# Fitting a minibinder to a Bacilli topology modulation protein

This site on a topology modulation protein from Bacilli poses a mixed chemical problem. Its helices expose aromatic and aliphatic side chains among lysines and arginines, so a binder has to cover greasy surface while accommodating positive charge. Everything said here about structures and binding comes from computational prediction, not measurement.

Target: MRKIILIGSGGSGKSTLARAMGKKLGYPVDHLDTLLWRPNWEAVSREEQRQIQHMLTSRDTWIIDGNYGGTLDLRIKAADTIIFLDLPRTICLYRALKRTWRYRKTGRPDMAADCPEKLSFDFLKWIWRFPIDKRPSILSTLKATSDKQIIHLTSRRAVKQFLQSLPEA

Starting binder, 74 residues: QDRTFERLQRFLKRAEKKNGDDAFLEAVAFLFRRLNTNPDAVLKALSSSDNPNAKFFYKIFKALLEEDIDIFDD

Co-folded model of the target and the binder:
């Protein structure tokens, strides 16, 4: 595996797994959530999203973390490996709340005062509805994909075992 | 005071009467925002709720306040 995408619910641990894999394999890691937003919380244009992703996927090795369903086909076409972090929504929700709670205690100064409340609800809803709104389409896409390595992880133990199985760079 | 609890309880009950999980999740997000400043009122409102998901959020919020309990394997 050399060209890897990670998809999954918020709170599933995609970003953490991507960084751990990048460190272990010696591959560059990019998080779409940080690359596809402008400073005013507006997404970059669809054309810019395509241009950024074409640039990232032209490299010899890469790990890209992010769902972004409107451009997922671009990444699937370029990838050799697809990792779906398919943890139960209850675990994902707990992790998201725990992360948000921890940030409130540290008083992260880079978060806008009015964003945490809206992000918490919209993010909670997105996680809770992921098995309904997103998961069926993802599973259908993975079933239709025959030329890629599919790694479907459904438990935290499976994630740990997968990461441990990876060769050191 | 109990006035904070009564406000949160009424808000949660209104959300429960509306429809579906979206209204309840919005109410839970509202309660979560107040968990740091009014923890007892938030927990009391959740424990008084008839919504089947309220028990789950009560467990989560209580675990967050205690900080030493992970209710799921890491």

Swaps are always in the binder, and the residues they touch are the target's. Each mutant is made from, and compared with, the best design so far, which I call the working design.

## The central contacts of helices 2 and 4

In E26F+F32L+L64Q+E67P, binder E26 starts against target F121, F32 against L97, T100 and W101, and L64 against L97, K98 and W101, while E67 pairs with K105. The mutant is predicted to reduce binding. L32 loses T100, Q64 loses W101, and proline cannot keep the salt bridge. Any of these could contribute.

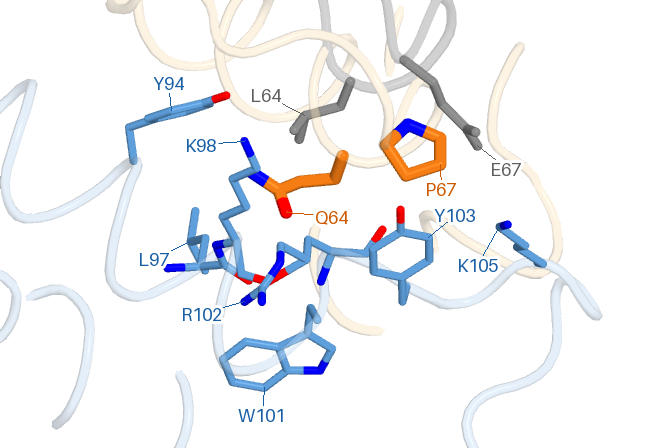
L64Q and E67P near target L97, K98, W101 and K105, with old side chains gray, new ones orange and target residues blue. Only one of the repeated predictions is pictured each time, with dashes for its possible hydrogen bonds; only those that persist from model to model count as bonds in the text.

D22E+F56M+F57E+F72A alters an acid paired with target K125 and three rings that together cover T90, I91, L93, Y94 and L97. For predicted binding, this is very harmful. The model cannot place the binder reliably, so there are no contacts to read, though removing so much aromatic surface is a plausible cause.

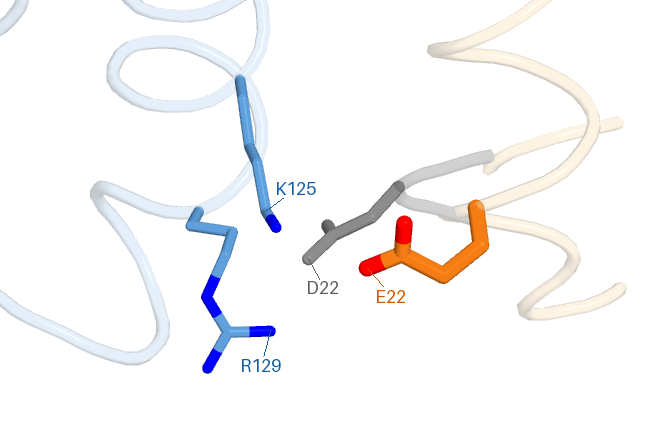
D22E near target K125 and R129.

## Helix 1

D2E lengthens an acid that makes no steady contact with the target. From what the model says, it likely has no effect on binding. E2 finds no partner either.

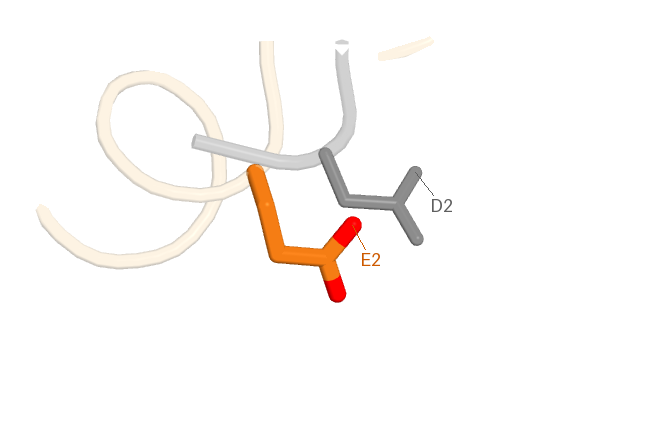
D2E, with no target residue close enough to draw.

T4M replaces another residue without a steady partner. The binder is expected to show about the same affinity as the working design. Methionine also stays clear of the interface, so neither swap is kept.

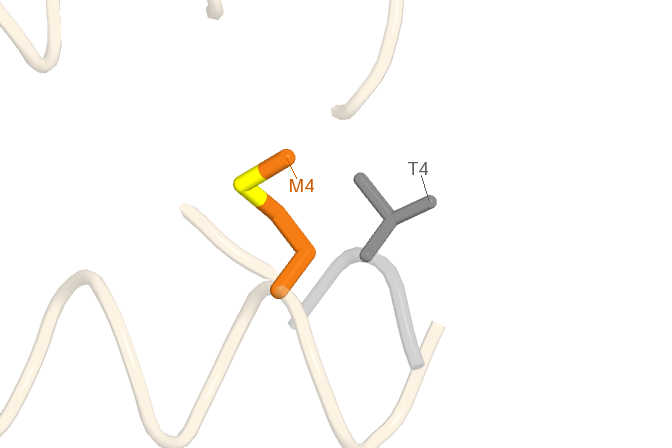
T4M, with no target residue within drawing range.

## From helix 4 into helix 5

In L65V+I69E, binder L65 rests on target W101, and I69 makes a backbone-mediated hydrogen bond with Y94. The mutant improves predicted binding and becomes the working design. V65 only grazes W101, but E69 forms salt bridges with K98 and R102. An acid among these bases is the natural explanation, although the swaps are not separated and helix 2 also adjusts its contacts.

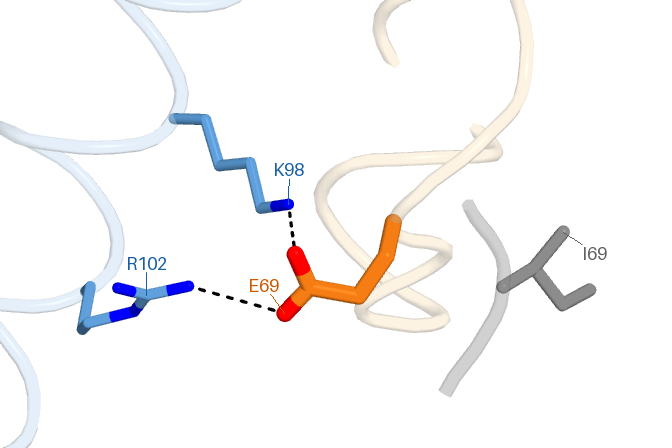
I69E near target K98 and R102, with the old binder laid onto the new pose.

E67I+I71D changes the acid paired with target K105 and an isoleucine lying against Y94. For binding, the pair is predicted to be harmful. I67 touches K98 with no charge to offer, D71 has no steady partner, and the pose shifts. Losing either the salt bridge or the cover on Y94 could account for it.

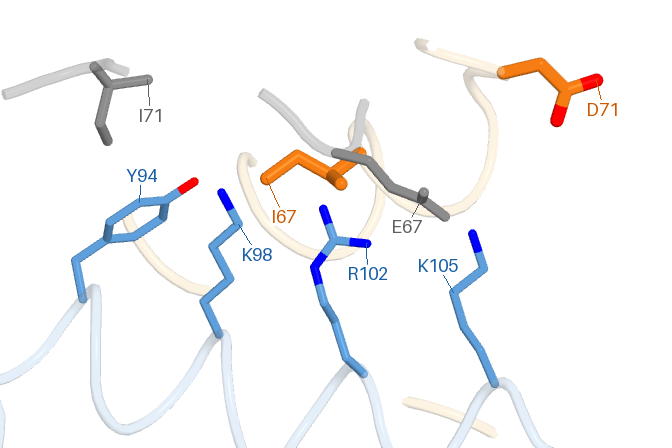
E67I and I71D near target Y94, K98, R102 and K105.

## Helix 2 and its partners across the interface

In D22E+V28F+L35M+I71T, the original residues contact target K125, L97, W101 and Y94, respectively. The model says this likely diminishes binding greatly. E22 and M35 keep their partners and F28 adds L93, but T71 lets go of Y94, and binder E69 loses R102. A ring may be too bulky at 28, or the isoleucine at 71 may be missed.

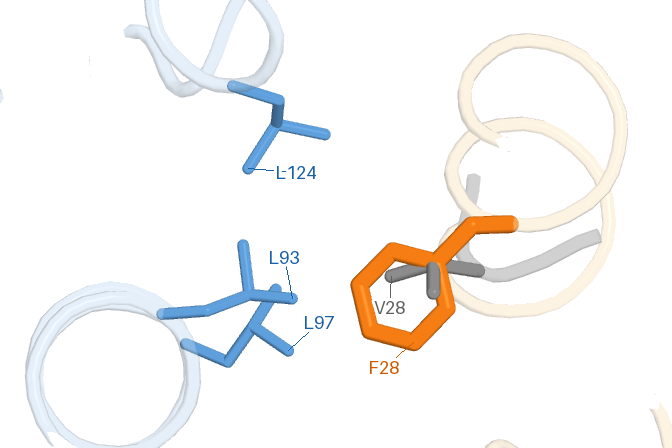
V28F near target L93, L97 and L124.

F32N+D68Y replaces the ring spanning target L97, T100 and W101, along with a loop residue that has a backbone hydrogen bond with Y94. The binder is expected to show a large loss in affinity. Y68 preserves that bond, whereas N32 reaches only L97. I suspect the small amide, a poor cover for a largely nonpolar patch.

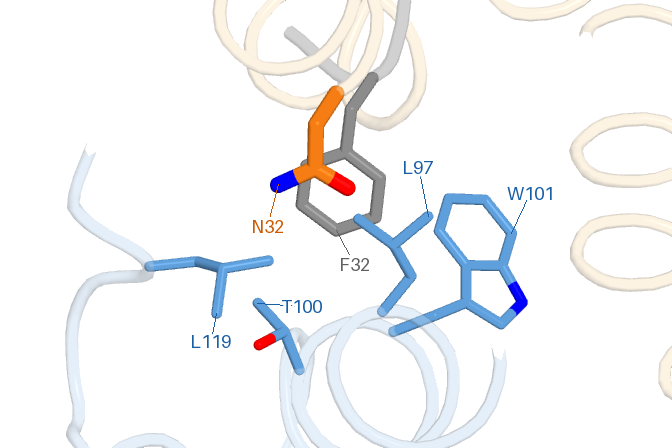
F32N near target L97, T100, W101 and L119.

N36M changes an asparagine that hydrogen-bonds to target R104. On its own, it reduces predicted binding. Methionine lies against W101 and R104 but gives up the hydrogen bond, apparently a poor exchange in this background.

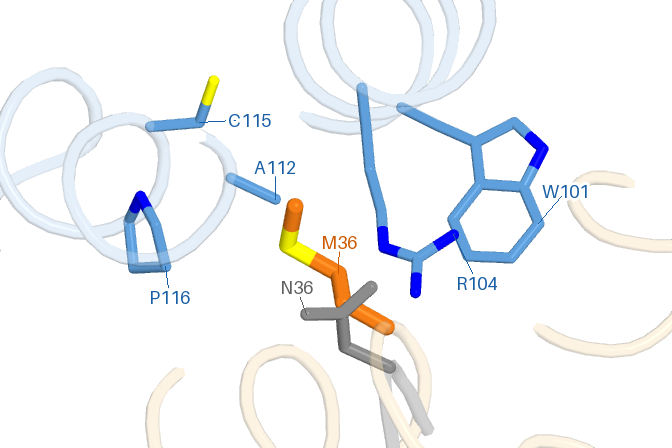
N36M near target W101, R104 and P116.

In A29S+F32Q+N36G+D68Y, binder A29 has no steady partner, while F32, N36 and D68 make the contacts just described. The combination is very harmful to predicted binding, and no trustworthy pose emerges. Position 32 again turns polar, and glycine may also weaken the helix, but the causes cannot be separated.

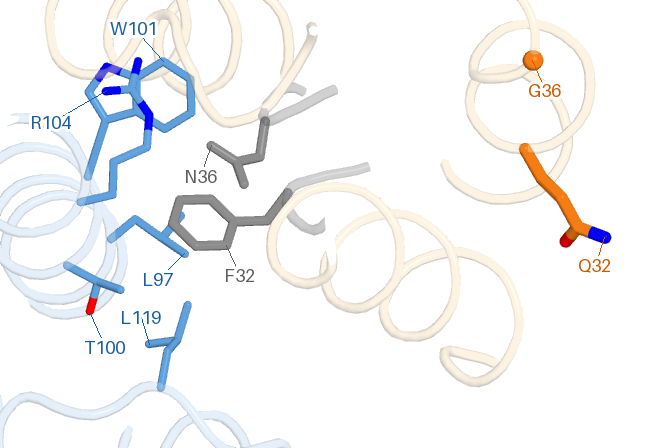
F32Q and N36G near target L97, T100, W101 and R104, with the mutant laid onto the earlier design's pose.

F24E+F61Y changes one ring lying against target W128 and another that just brushes L97. From the model, this likely diminishes binding sharply. E24 hardly reaches W128, and Y61 remains marginal. A carboxylate is a poor substitute for a ring beside tryptophan, though either swap could also disturb the binder's own core.

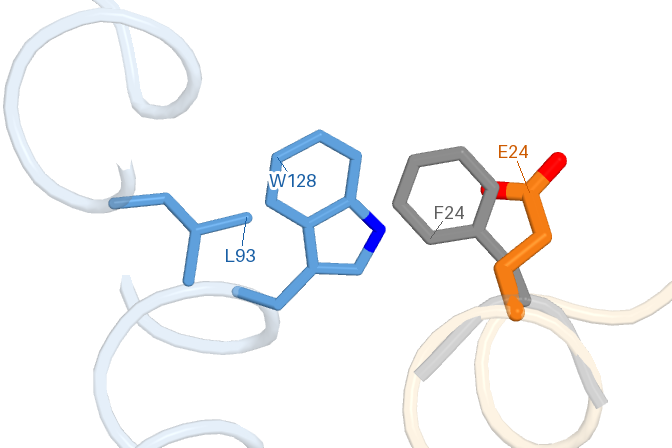
F24E near target L93 and W128.

## Around target Y94 and W101

F72L replaces a ring that sits against target I91 and Y94. The binder is predicted to gain affinity, and the swap joins the working design. Leucine keeps both partners. Elsewhere, binder N36 picks up W101 and N53 picks up W128, while other contacts lapse. The smaller side chain may let the binder settle differently, but the contacts do not clearly explain the gain.

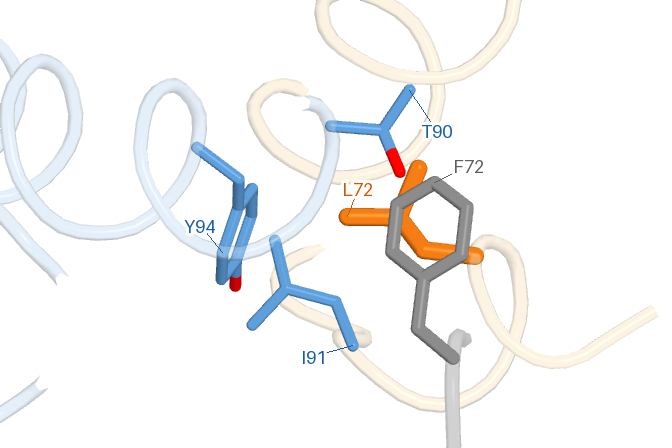
F72L near target T90, I91 and Y94.

In V28L+N36M+L64V+E67D, binder V28 now lacks a steady partner, N36 touches target W101, L64 covers Y94, L97, K98 and W101, and E67 pairs with K105. The mutant improves predicted binding, and all four swaps are carried forward. L28 reaches L93, M36 spreads over T100, W101 and R104, V64 keeps all but L97, and D67 bridges to K98 and R102.

No single swap can take the credit. N36M lowered predicted binding earlier, so it may depend on its surroundings or simply be outweighed by its companions.

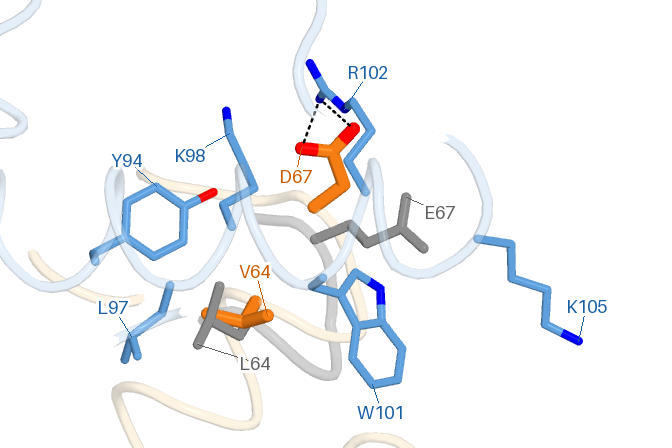
L64V and E67D near target Y94, K98, W101, R102 and K105.

D21L+V64W+D67Y+D73E alters three acids and a valine. Binder D21 pairs with target R129 and touches W128, D67 pairs with K98 and R102, D73 pairs with R156, and V64 sits among Y94, K98 and W101. For binding, the prediction is severe harm. The salt bridges from all three positions disappear and the pose shifts. W64 adds L97, but its bulk may displace the binder, as helix 2 loses contacts with W128 and L93.

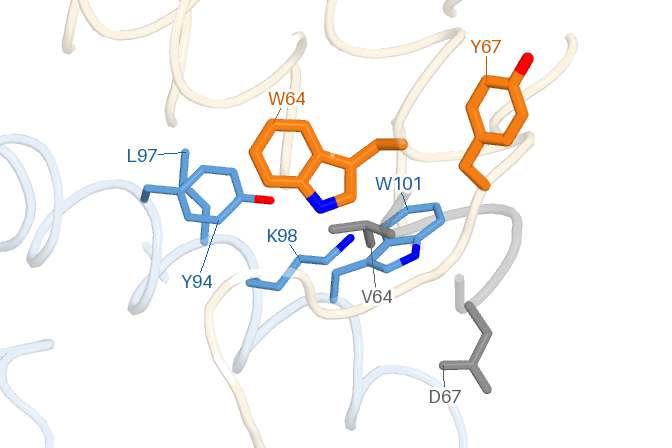
V64W and D67Y near target Y94, L97, K98 and W101, with the old binder laid onto the new pose.

## The middle of helix 2

L28N replaces the leucine against target L93. The model says this likely diminishes binding, so leucine stays. N28 only skims L93, L97 and L124, and binder I60 loses L93 and L97. This single swap suggests that an amide is a poor fit among three leucines.

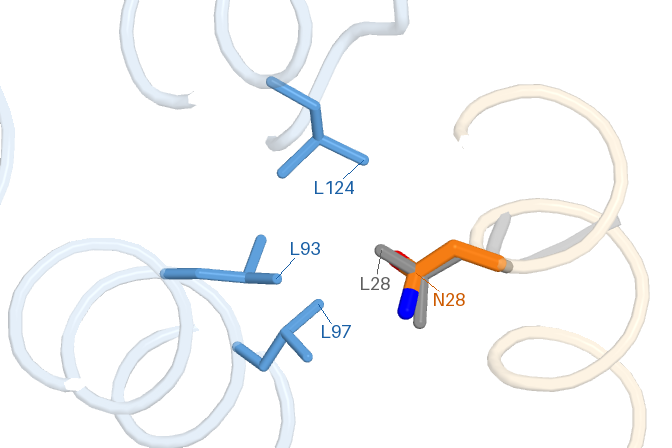
L28N near target L93, L97 and L124.

In Q1S+A29L, binder Q1 has no steady partner and A29 is just within reach of target L124. Affinity is expected to stay about level with the working design. S1 remains free, while L29 meets L119, F121 and L124. The added contact brings no evident benefit, and the swaps are not kept.

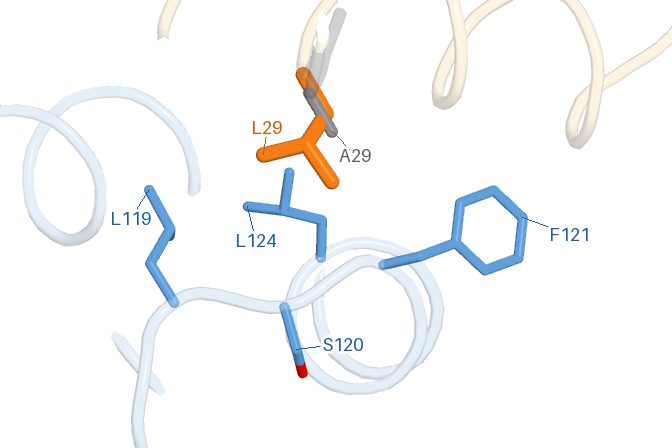
A29L near target L119, F121 and L124.

## What the target wants

The best design overall carries V28L+N36M+L64V+L65V+E67D+I69E+F72L. Its interface is modelled with confidence, and its predicted binding is far better than that of the start.

Final binder: QDRTFERLQRFLKRAEKKNGDDAFLEALAFLFRRLMTNPDAVLKALSSSDNPNAKFFYKIFKAVVEDDEDILDD

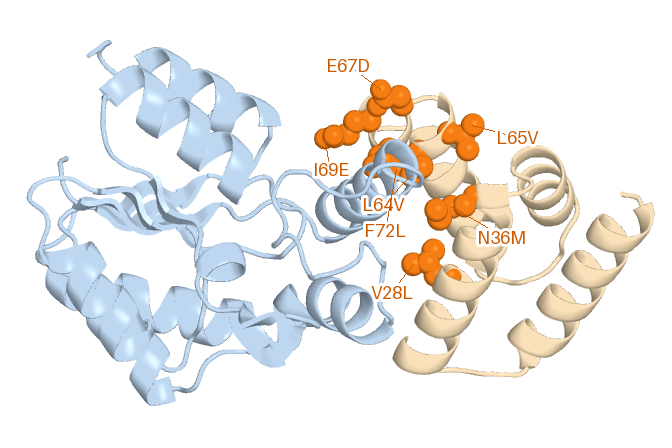
The final complex, with the target pale blue, the binder pale orange and side chains that differ from the start as orange spheres.

The predictions favor a nonpolar center. Binder F24 and L25 cover target W128, L28 meets L93, and F32 spans L97, T100, W101 and L119. Binder F56, I60 and V64 continue across L93, Y94 and W101, and leucine does better than phenylalanine at 72, against I91 and Y94. Methionine at 36 is supported only in combination.

Around that center, they favor acids facing the target's bases. In the final model, binder D21 pairs with R129, D22 with K125, and D67 with K98 and R102. Binder E69 has moved to R95 and R156, sharing the latter with D70 and D73.

The clearest thing to avoid is a small polar residue at 28. With less certainty, since these swaps came in groups, the predictions also disfavor replacing the rings at 24 and 32, putting large aromatics at 28 or 64, making 71 polar, and removing the acid at 67.